The target is a glutaredoxin-like domain from Microbacteriaceae.

Target sequence: MTTLTLIGKPDCHLCDVASEIIDTVIAEMPDAAAENIEIVEASIQEDPALYDLWWEKIPVVLIDGELHAHWRLSADRLRSALEDAVVSDMKETR

Starting binder sequence: GKSRKELLRDRYRAEMAAARSEIRSIVNRFDAGEISKDEARQLLNDAFYAFDDRMAGLSEDELAGLSRRYRRQGKLVLFRNLEYIDNN

All structures and outcomes here are computed predictions, and none has been tested by experiment.

The first design carries R13G in helix 1 of the binder, and predicted binding is about the same as for the starting sequence. Arg13 forms salt bridges with target Asp23 and Glu41 and rests against target Ile39, whereas glycine holds no steady contact. The binder shifts, losing its salt bridges to target Asp16 while bringing its Ala17 against target Glu35 and its Arg24 into a salt bridge with target Asp31. These gains may offset the losses. The starting design remains the running best.

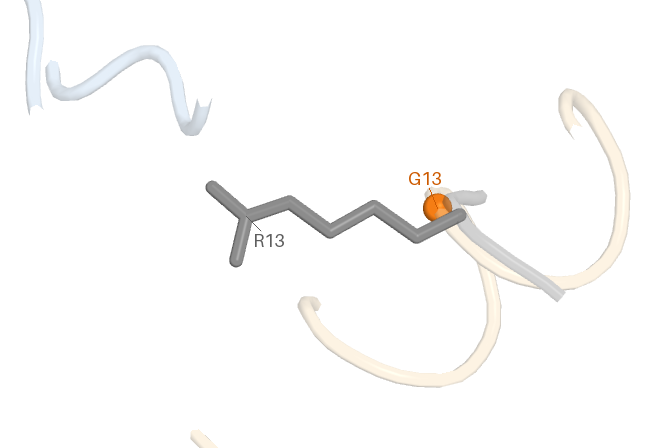
The R13G swap, with the old side chain in gray and the new residue in orange; target residues, in close-ups that include them, are blue. Only one of the repeated predictions is pictured each time, with dashes for its possible hydrogen bonds; the text goes by what most predictions agree on, which may be fewer bonds.

With R24Y, also in helix 1, predicted binding is far weaker. Binder Arg24 lies against target Glu35 and pairs with its charge, while the tyrosine design cannot be placed on the target with confidence. A neutral aromatic ring is probably a poor substitute for a flexible cation beside this acidic stretch, and the swap is dropped.

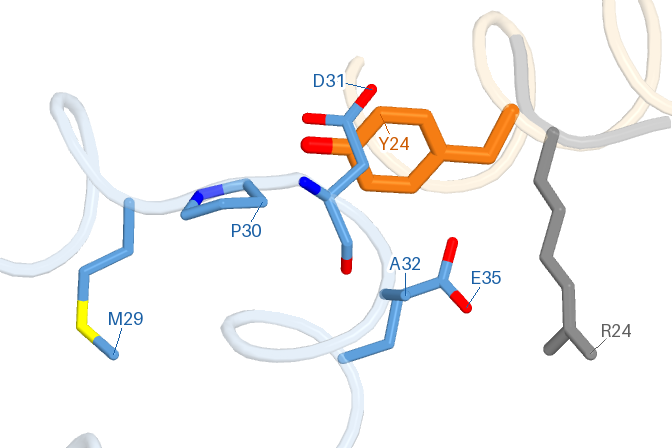
R24Y beside target Met29, Pro30, Asp31, Ala32 and Glu35.

L78M, in helix 3, makes predicted binding stronger. Neither leucine nor methionine at this position has a lasting contact with the target. The gain at the interface appears elsewhere, as binder Arg24 settles against target Asp31. The more flexible methionine may alter how the binder's helices sit together, though the contacts do not establish this. The design becomes the running best, and L78M is carried forward.

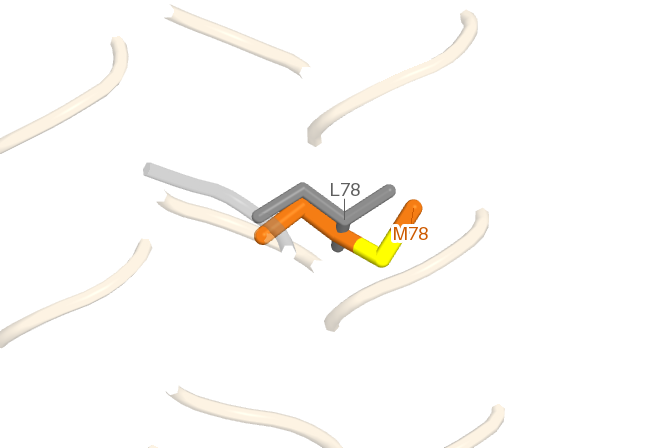
The L78M swap, with no target residue near enough to be drawn.

Adding Q73E in helix 3 gives much weaker predicted binding. In the running best, binder Gln73 sits against target Asp23, and with glutamate there is no reliable bound arrangement. The two side chains are nearly the same shape, so the likely cause is the negative charge introduced next to the target's carboxylate. Glutamine is retained.

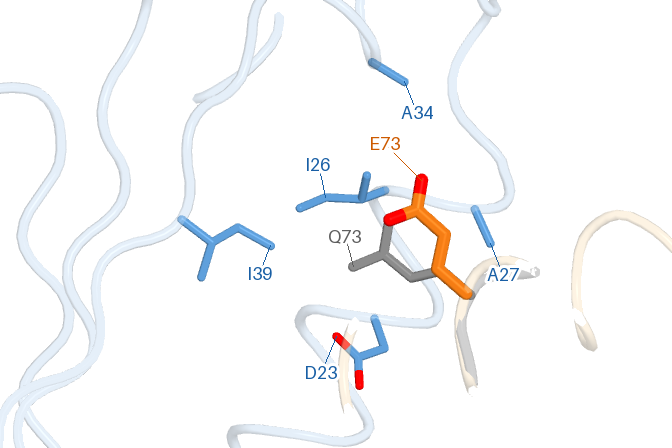
Q73E with target Asp23, Ile26, Ala27, Ala34 and Ile39.

Predicted binding is also far weaker for R20E+L76I. Binder Arg20 donates a hydrogen bond to the backbone of target Ile26, forms a salt bridge with target Asp31 and touches target Ala34, while binder Leu76 covers target Ala27. After the swaps, the binder's position is uncertain. Reversing a charge next to an aspartate is a plausible cause, but the β-branched isoleucine could also fit poorly in the helix, and the two effects cannot be separated.

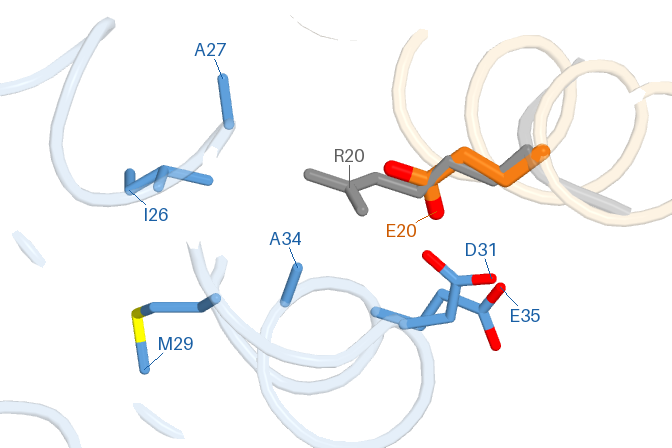
R20E among target Ile26, Ala27, Met29, Asp31, Ala34 and Glu35.

The helix 3 swap R69V leaves predicted binding much weaker than that of the running best. Binder Arg69 only grazes target Asp23, and valine makes no persistent contact. In helix 1, Arg20 and Arg24 also lose their close fit against target Asp31. A long, positive side chain may help hold the binder over this acidic surface even when it makes little direct contact.

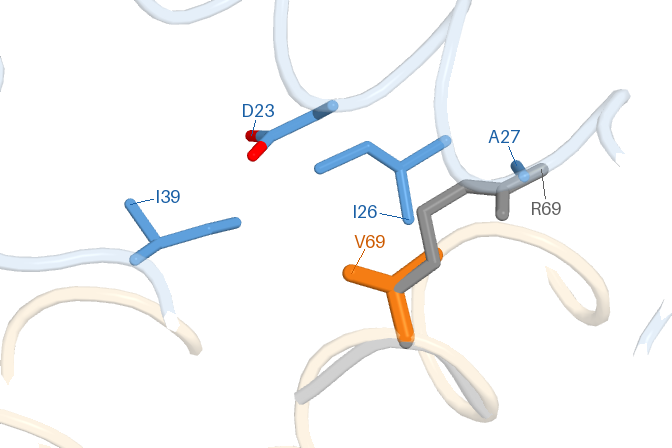
R69V shown with target Asp23, Ile26, Ala27 and Ile39.

A17S, in helix 1, sharply weakens predicted binding. Neither alanine nor serine steadily touches the target here, although binder Arg24 no longer lies against target Asp31 after the swap. Serine is more polar and less favorable in a helix, which may matter, but the contacts do not account for so large an effect.

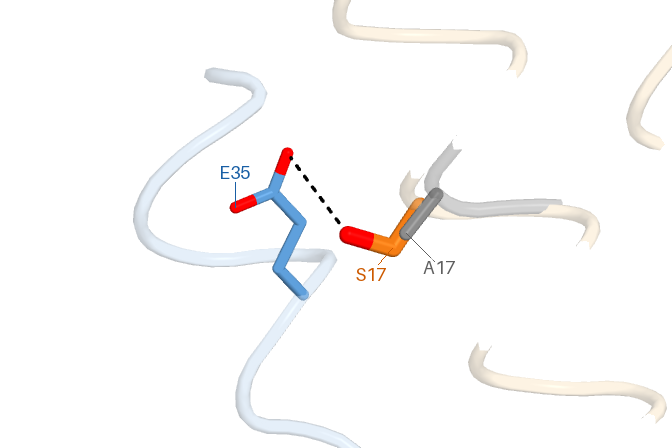
A17S next to target Glu35.

For R69N, predicted binding is far weaker. Asparagine brushes target Asp23 as lightly as arginine does, and the packing of binder Arg24 on target Asp31 is again lost. Since a polar side chain and a nonpolar one both fare poorly at binder position 69, the useful property seems to be arginine's charge, its reach or both.

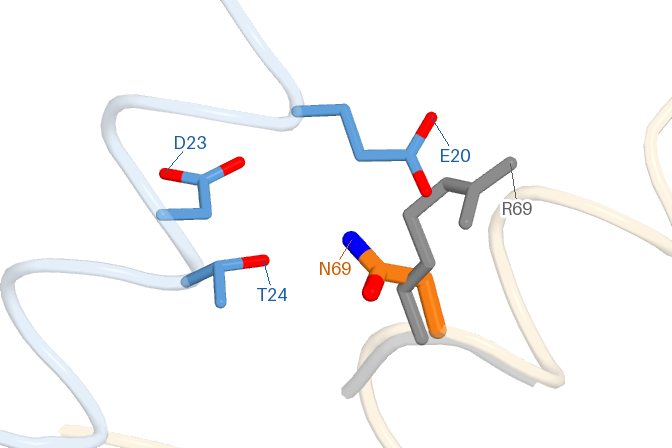
R69N near target Glu20, Asp23 and Thr24.

The A17Y design has much weaker predicted binding. Binder Ala17 has no stable partner on the target, and the tyrosine version yields no dependable model of the complex. The position lies near target Glu35, so a bulky ring may prevent helix 1 from approaching closely.

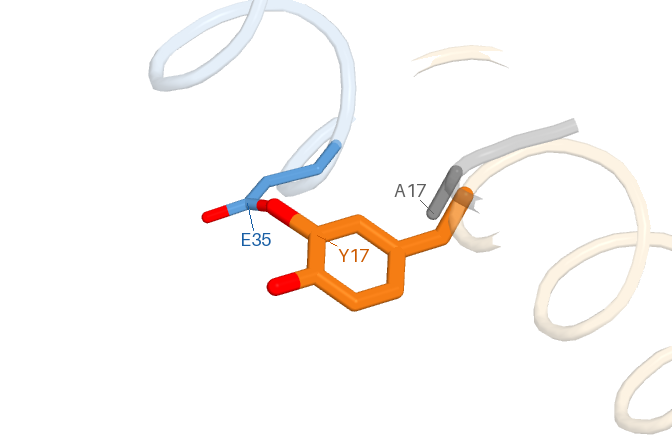
A17Y alongside target Glu35.

A17G removes the side chain at the same position, and predicted binding is again far weaker. There is no steady alanine contact to lose, yet the binder's placement becomes unreliable. Crowding cannot explain this result, but glycine may loosen the helix. Taken together, serine, tyrosine and glycine suggest that binder position 17 needs a residue that is both small and helix-favoring.

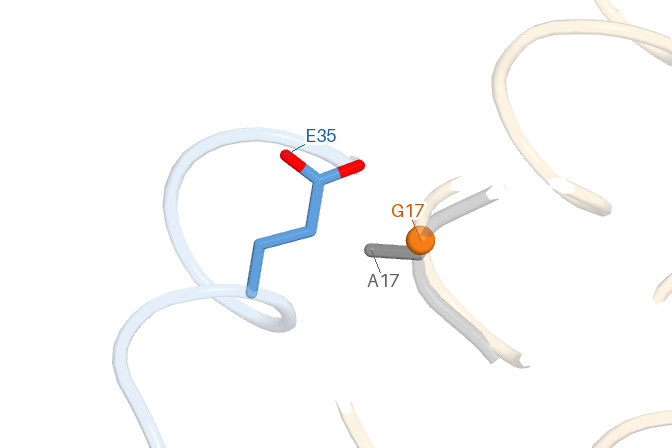
A17G and the nearby target residue Glu35.

Combining two helix 3 swaps in Q73E+R80K makes predicted binding far weaker. Beforehand, binder Gln73 meets target Asp23 and binder Arg80 hydrogen-bonds to the backbone of target Ala27; afterward, no contacts can be assigned with confidence. Q73E alone already causes a large loss, so this design says little about whether lysine can serve at position 80.

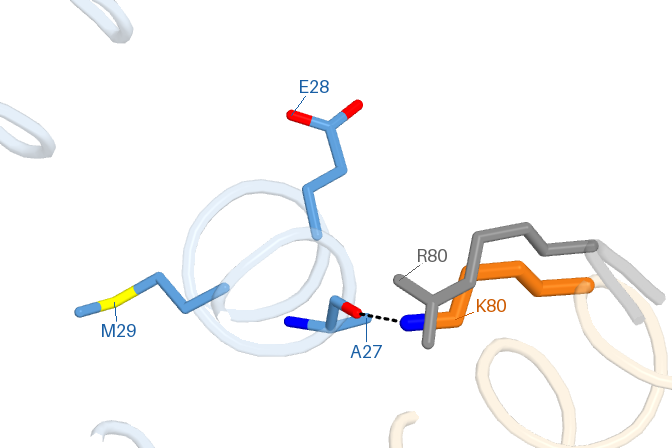
R80K with target Ala27, Glu28 and Met29.

With R72K+L76F, predicted binding is much weaker as well. Binder Arg72 has no consistent target contact in the running best, and binder Leu76 rests on target Ala27. The altered binder finds no well-defined position. Phenylalanine may be too large for the space against the target helix, but a contribution from the lysine cannot be excluded. The running best still carries only L78M.

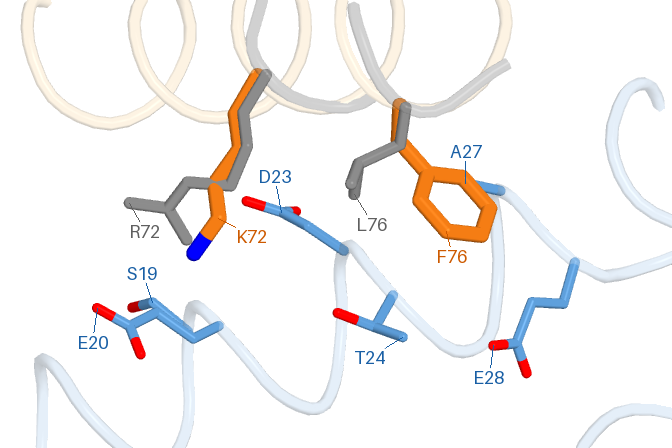
R72K+L76F facing target Ser19, Glu20, Asp23, Thr24, Ala27 and Glu28.

F79M, in helix 3, gives stronger predicted binding. Neither the phenylalanine nor the methionine steadily engages the target, but binder Arg69 now forms a salt bridge with target Asp23 and lies against target Ile39. Replacing a rigid ring with a flexible chain may let helix 3 seat more favorably. L78M+F79M becomes the running best.

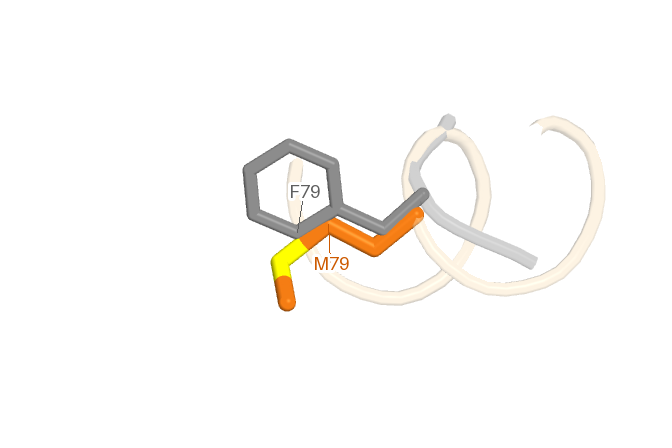
The F79M swap, with no target residue within drawing distance.

Predicted binding becomes far weaker with L66N+L76R. Binder Leu66 makes a nonpolar contact with target Ile39, which asparagine trades for a hydrogen bond to that residue's backbone. Binder Leu76 lies over target Asp23 and Ala27, whereas arginine touches target Thr24 and Ala27 and hydrogen-bonds to the threonine. Elsewhere, binder Arg9 gains a salt bridge to target Glu38, but binder Arg72 loses its hydrogen bond to target Ser19 and its packing against target Glu20. The new polar contacts apparently do not repay what the leucines provide, though neither swap is tested alone.

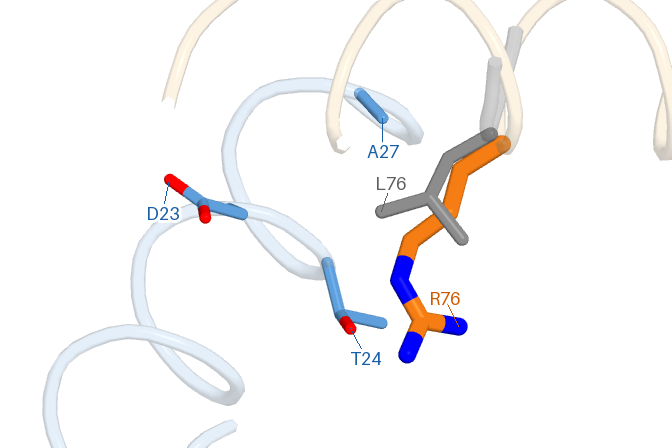
L76R beside target Asp23, Thr24 and Ala27.

L66M+R69K keeps the chemical class of both residues, and predicted binding is much weaker. In the running best, binder Leu66 meets target Ile39, while binder Arg69 also touches that isoleucine, hydrogen-bonds to target Ser19 and forms salt bridges with target Asp23 and Glu41. The new design has no trustworthy bound position. Lysine may be unable to reproduce the network of arginine's broad guanidinium group, although methionine may share responsibility. Neither swap is kept.

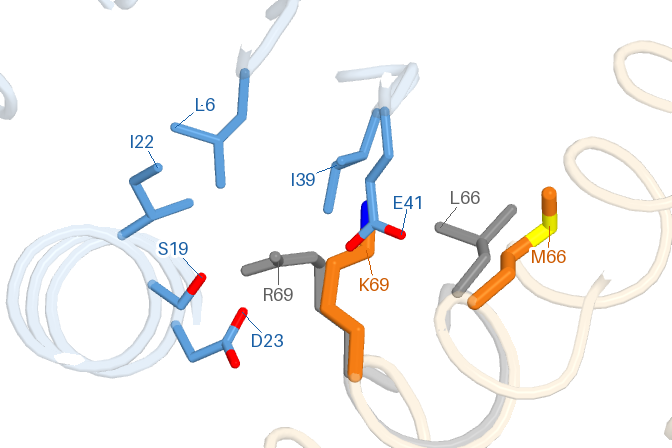
L66M+R69K among target Leu6, Ser19, Ile22, Asp23, Ile39 and Glu41.

I23M, in helix 1, leaves predicted binding essentially unchanged. Binder position 23 makes no sustained contact with the target as either isoleucine or methionine, which is consistent with a tolerated exchange of hydrophobic residues outside the interface. The running best stays L78M+F79M.

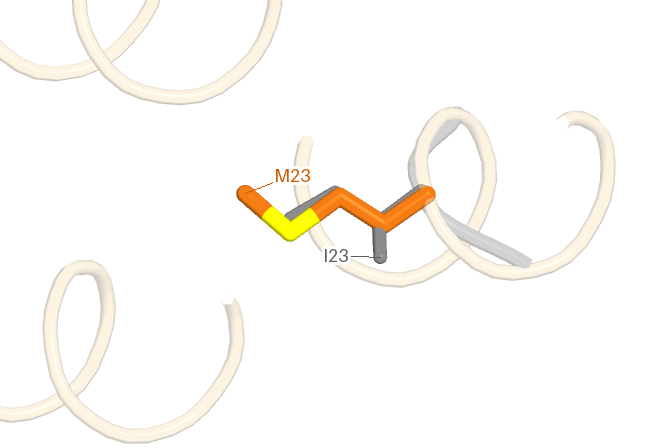
The I23M swap, with no target residue close enough to appear.

R72S, in helix 3, weakens predicted binding. Binder Arg72 at this stage hydrogen-bonds to the backbone of target Ser19, lies along target Glu20 and forms a salt bridge with target Asp23. Serine keeps none of these contacts, probably because it is short and uncharged, and the binder moves. Its Lys5 and Arg9 gain salt bridges to target Asp16 and Glu41, respectively, but its Ala17 leaves target Glu35 and its Arg20 loses a hydrogen bond to the backbone of target Met29. Arginine is retained.

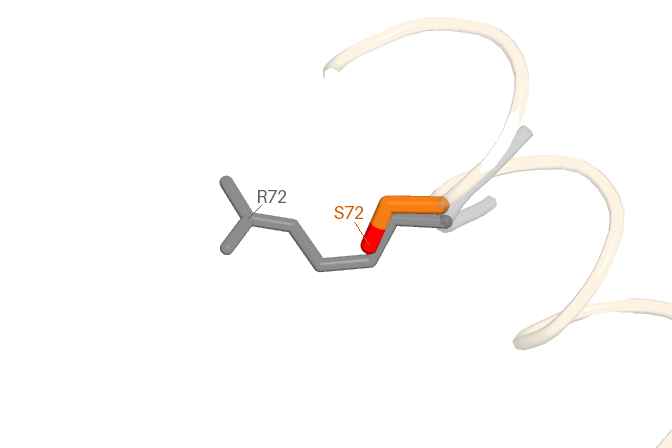
The R72S swap, with no target residue in range to be shown.

With I23M+K75E, predicted binding is stronger. Neither binder position is in steady contact with the target before or after. Because I23M alone makes little difference on the same background, the gain probably depends on K75E in helix 3, by itself or together with the methionine. The contacts do not explain it: binder Asp10 approaches the like-charged target Glu38, binder Arg69 leaves target Ile39, and binder Arg72 loses its hydrogen bond to target Ser19. Both swaps enter the running best.

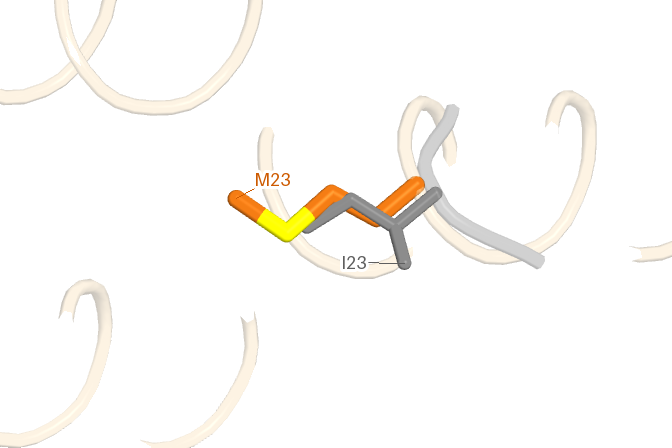
The I23M swap of I23M+K75E, with no target residue near enough to be drawn.

A17F+R24Y, both in helix 1, results in far weaker predicted binding. In the running best, binder Ala17 fits against target Glu35, and binder Arg24 forms a closely packed salt bridge with target Asp31. With the aromatic residues, the complex cannot be modelled confidently. Crowding at position 17 and loss of charge at position 24 would agree with the earlier A17Y and R24Y designs, but their shares here are unknown.

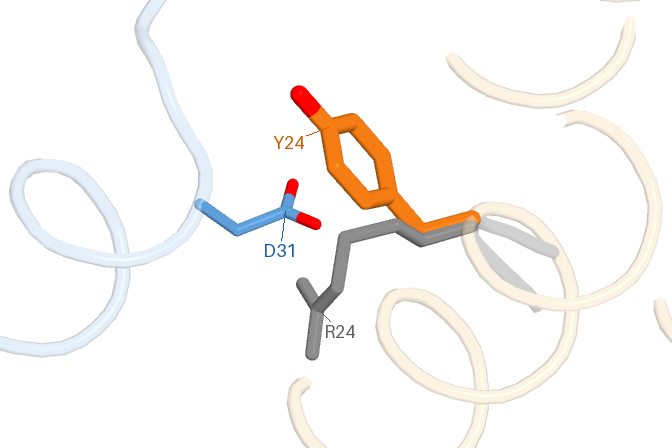
R24Y next to target Asp31.

The best design overall is I23M+K75E+L78M+F79M, whose predicted binding is far stronger than that of the starting binder and whose interface is modelled with confidence.

Its sequence: GKSRKELLRDRYRAEMAAARSEMRSIVNRFDAGEISKDEARQLLNDAFYAFDDRMAGLSEDELAGLSRRYRRQGELVMMRNLEYIDNN

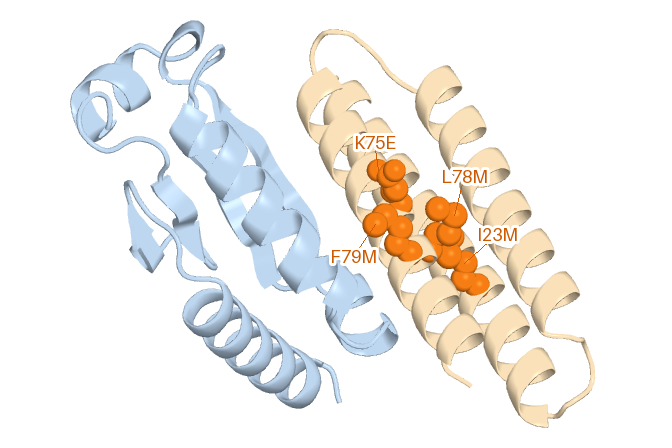
The whole final complex, with the target in pale blue, the binder in pale orange and the side chains that differ from the start as orange spheres.

The predictions favor a binder that presents arginines from helices 1 and 3 to this target's acidic surface. In helix 1, Arg20 and Arg24 pair with target Asp31, and Arg20 also hydrogen-bonds to the target backbone at Ile26 and Met29. In helix 3, Arg69 bridges target Asp23 and Glu41, Arg72 pairs with target Glu20, and Arg80 pairs with target Glu28. Single swaps support arginine at binder positions 24, 69 and 72, while the case for 20 and 80 rests on contacts and combined swaps. Binder Arg13 appears dispensable, at least in the starting design.

Between these charges, the favored binder keeps a small, helix-forming alanine at 17 against target Glu35 and a neutral glutamine at 73 to hydrogen-bond with target Asp23. Its Leu66 and Tyr70 cover target Ile39, and its Leu76 and Val77 cover target Ala27. The predictions argue against acidic residues facing target Asp23 or Asp31, against short or neutral replacements for the key arginines, and against bulky or helix-weakening residues at binder position 17. Every design that replaces binder Leu66 or Leu76 also has weaker predicted binding, though always with a second swap present. The predicted gains come from preserving this contact face while adjusting positions outside it, with methionines at binder positions 78 and 79 and glutamate at 75 alongside methionine at 23.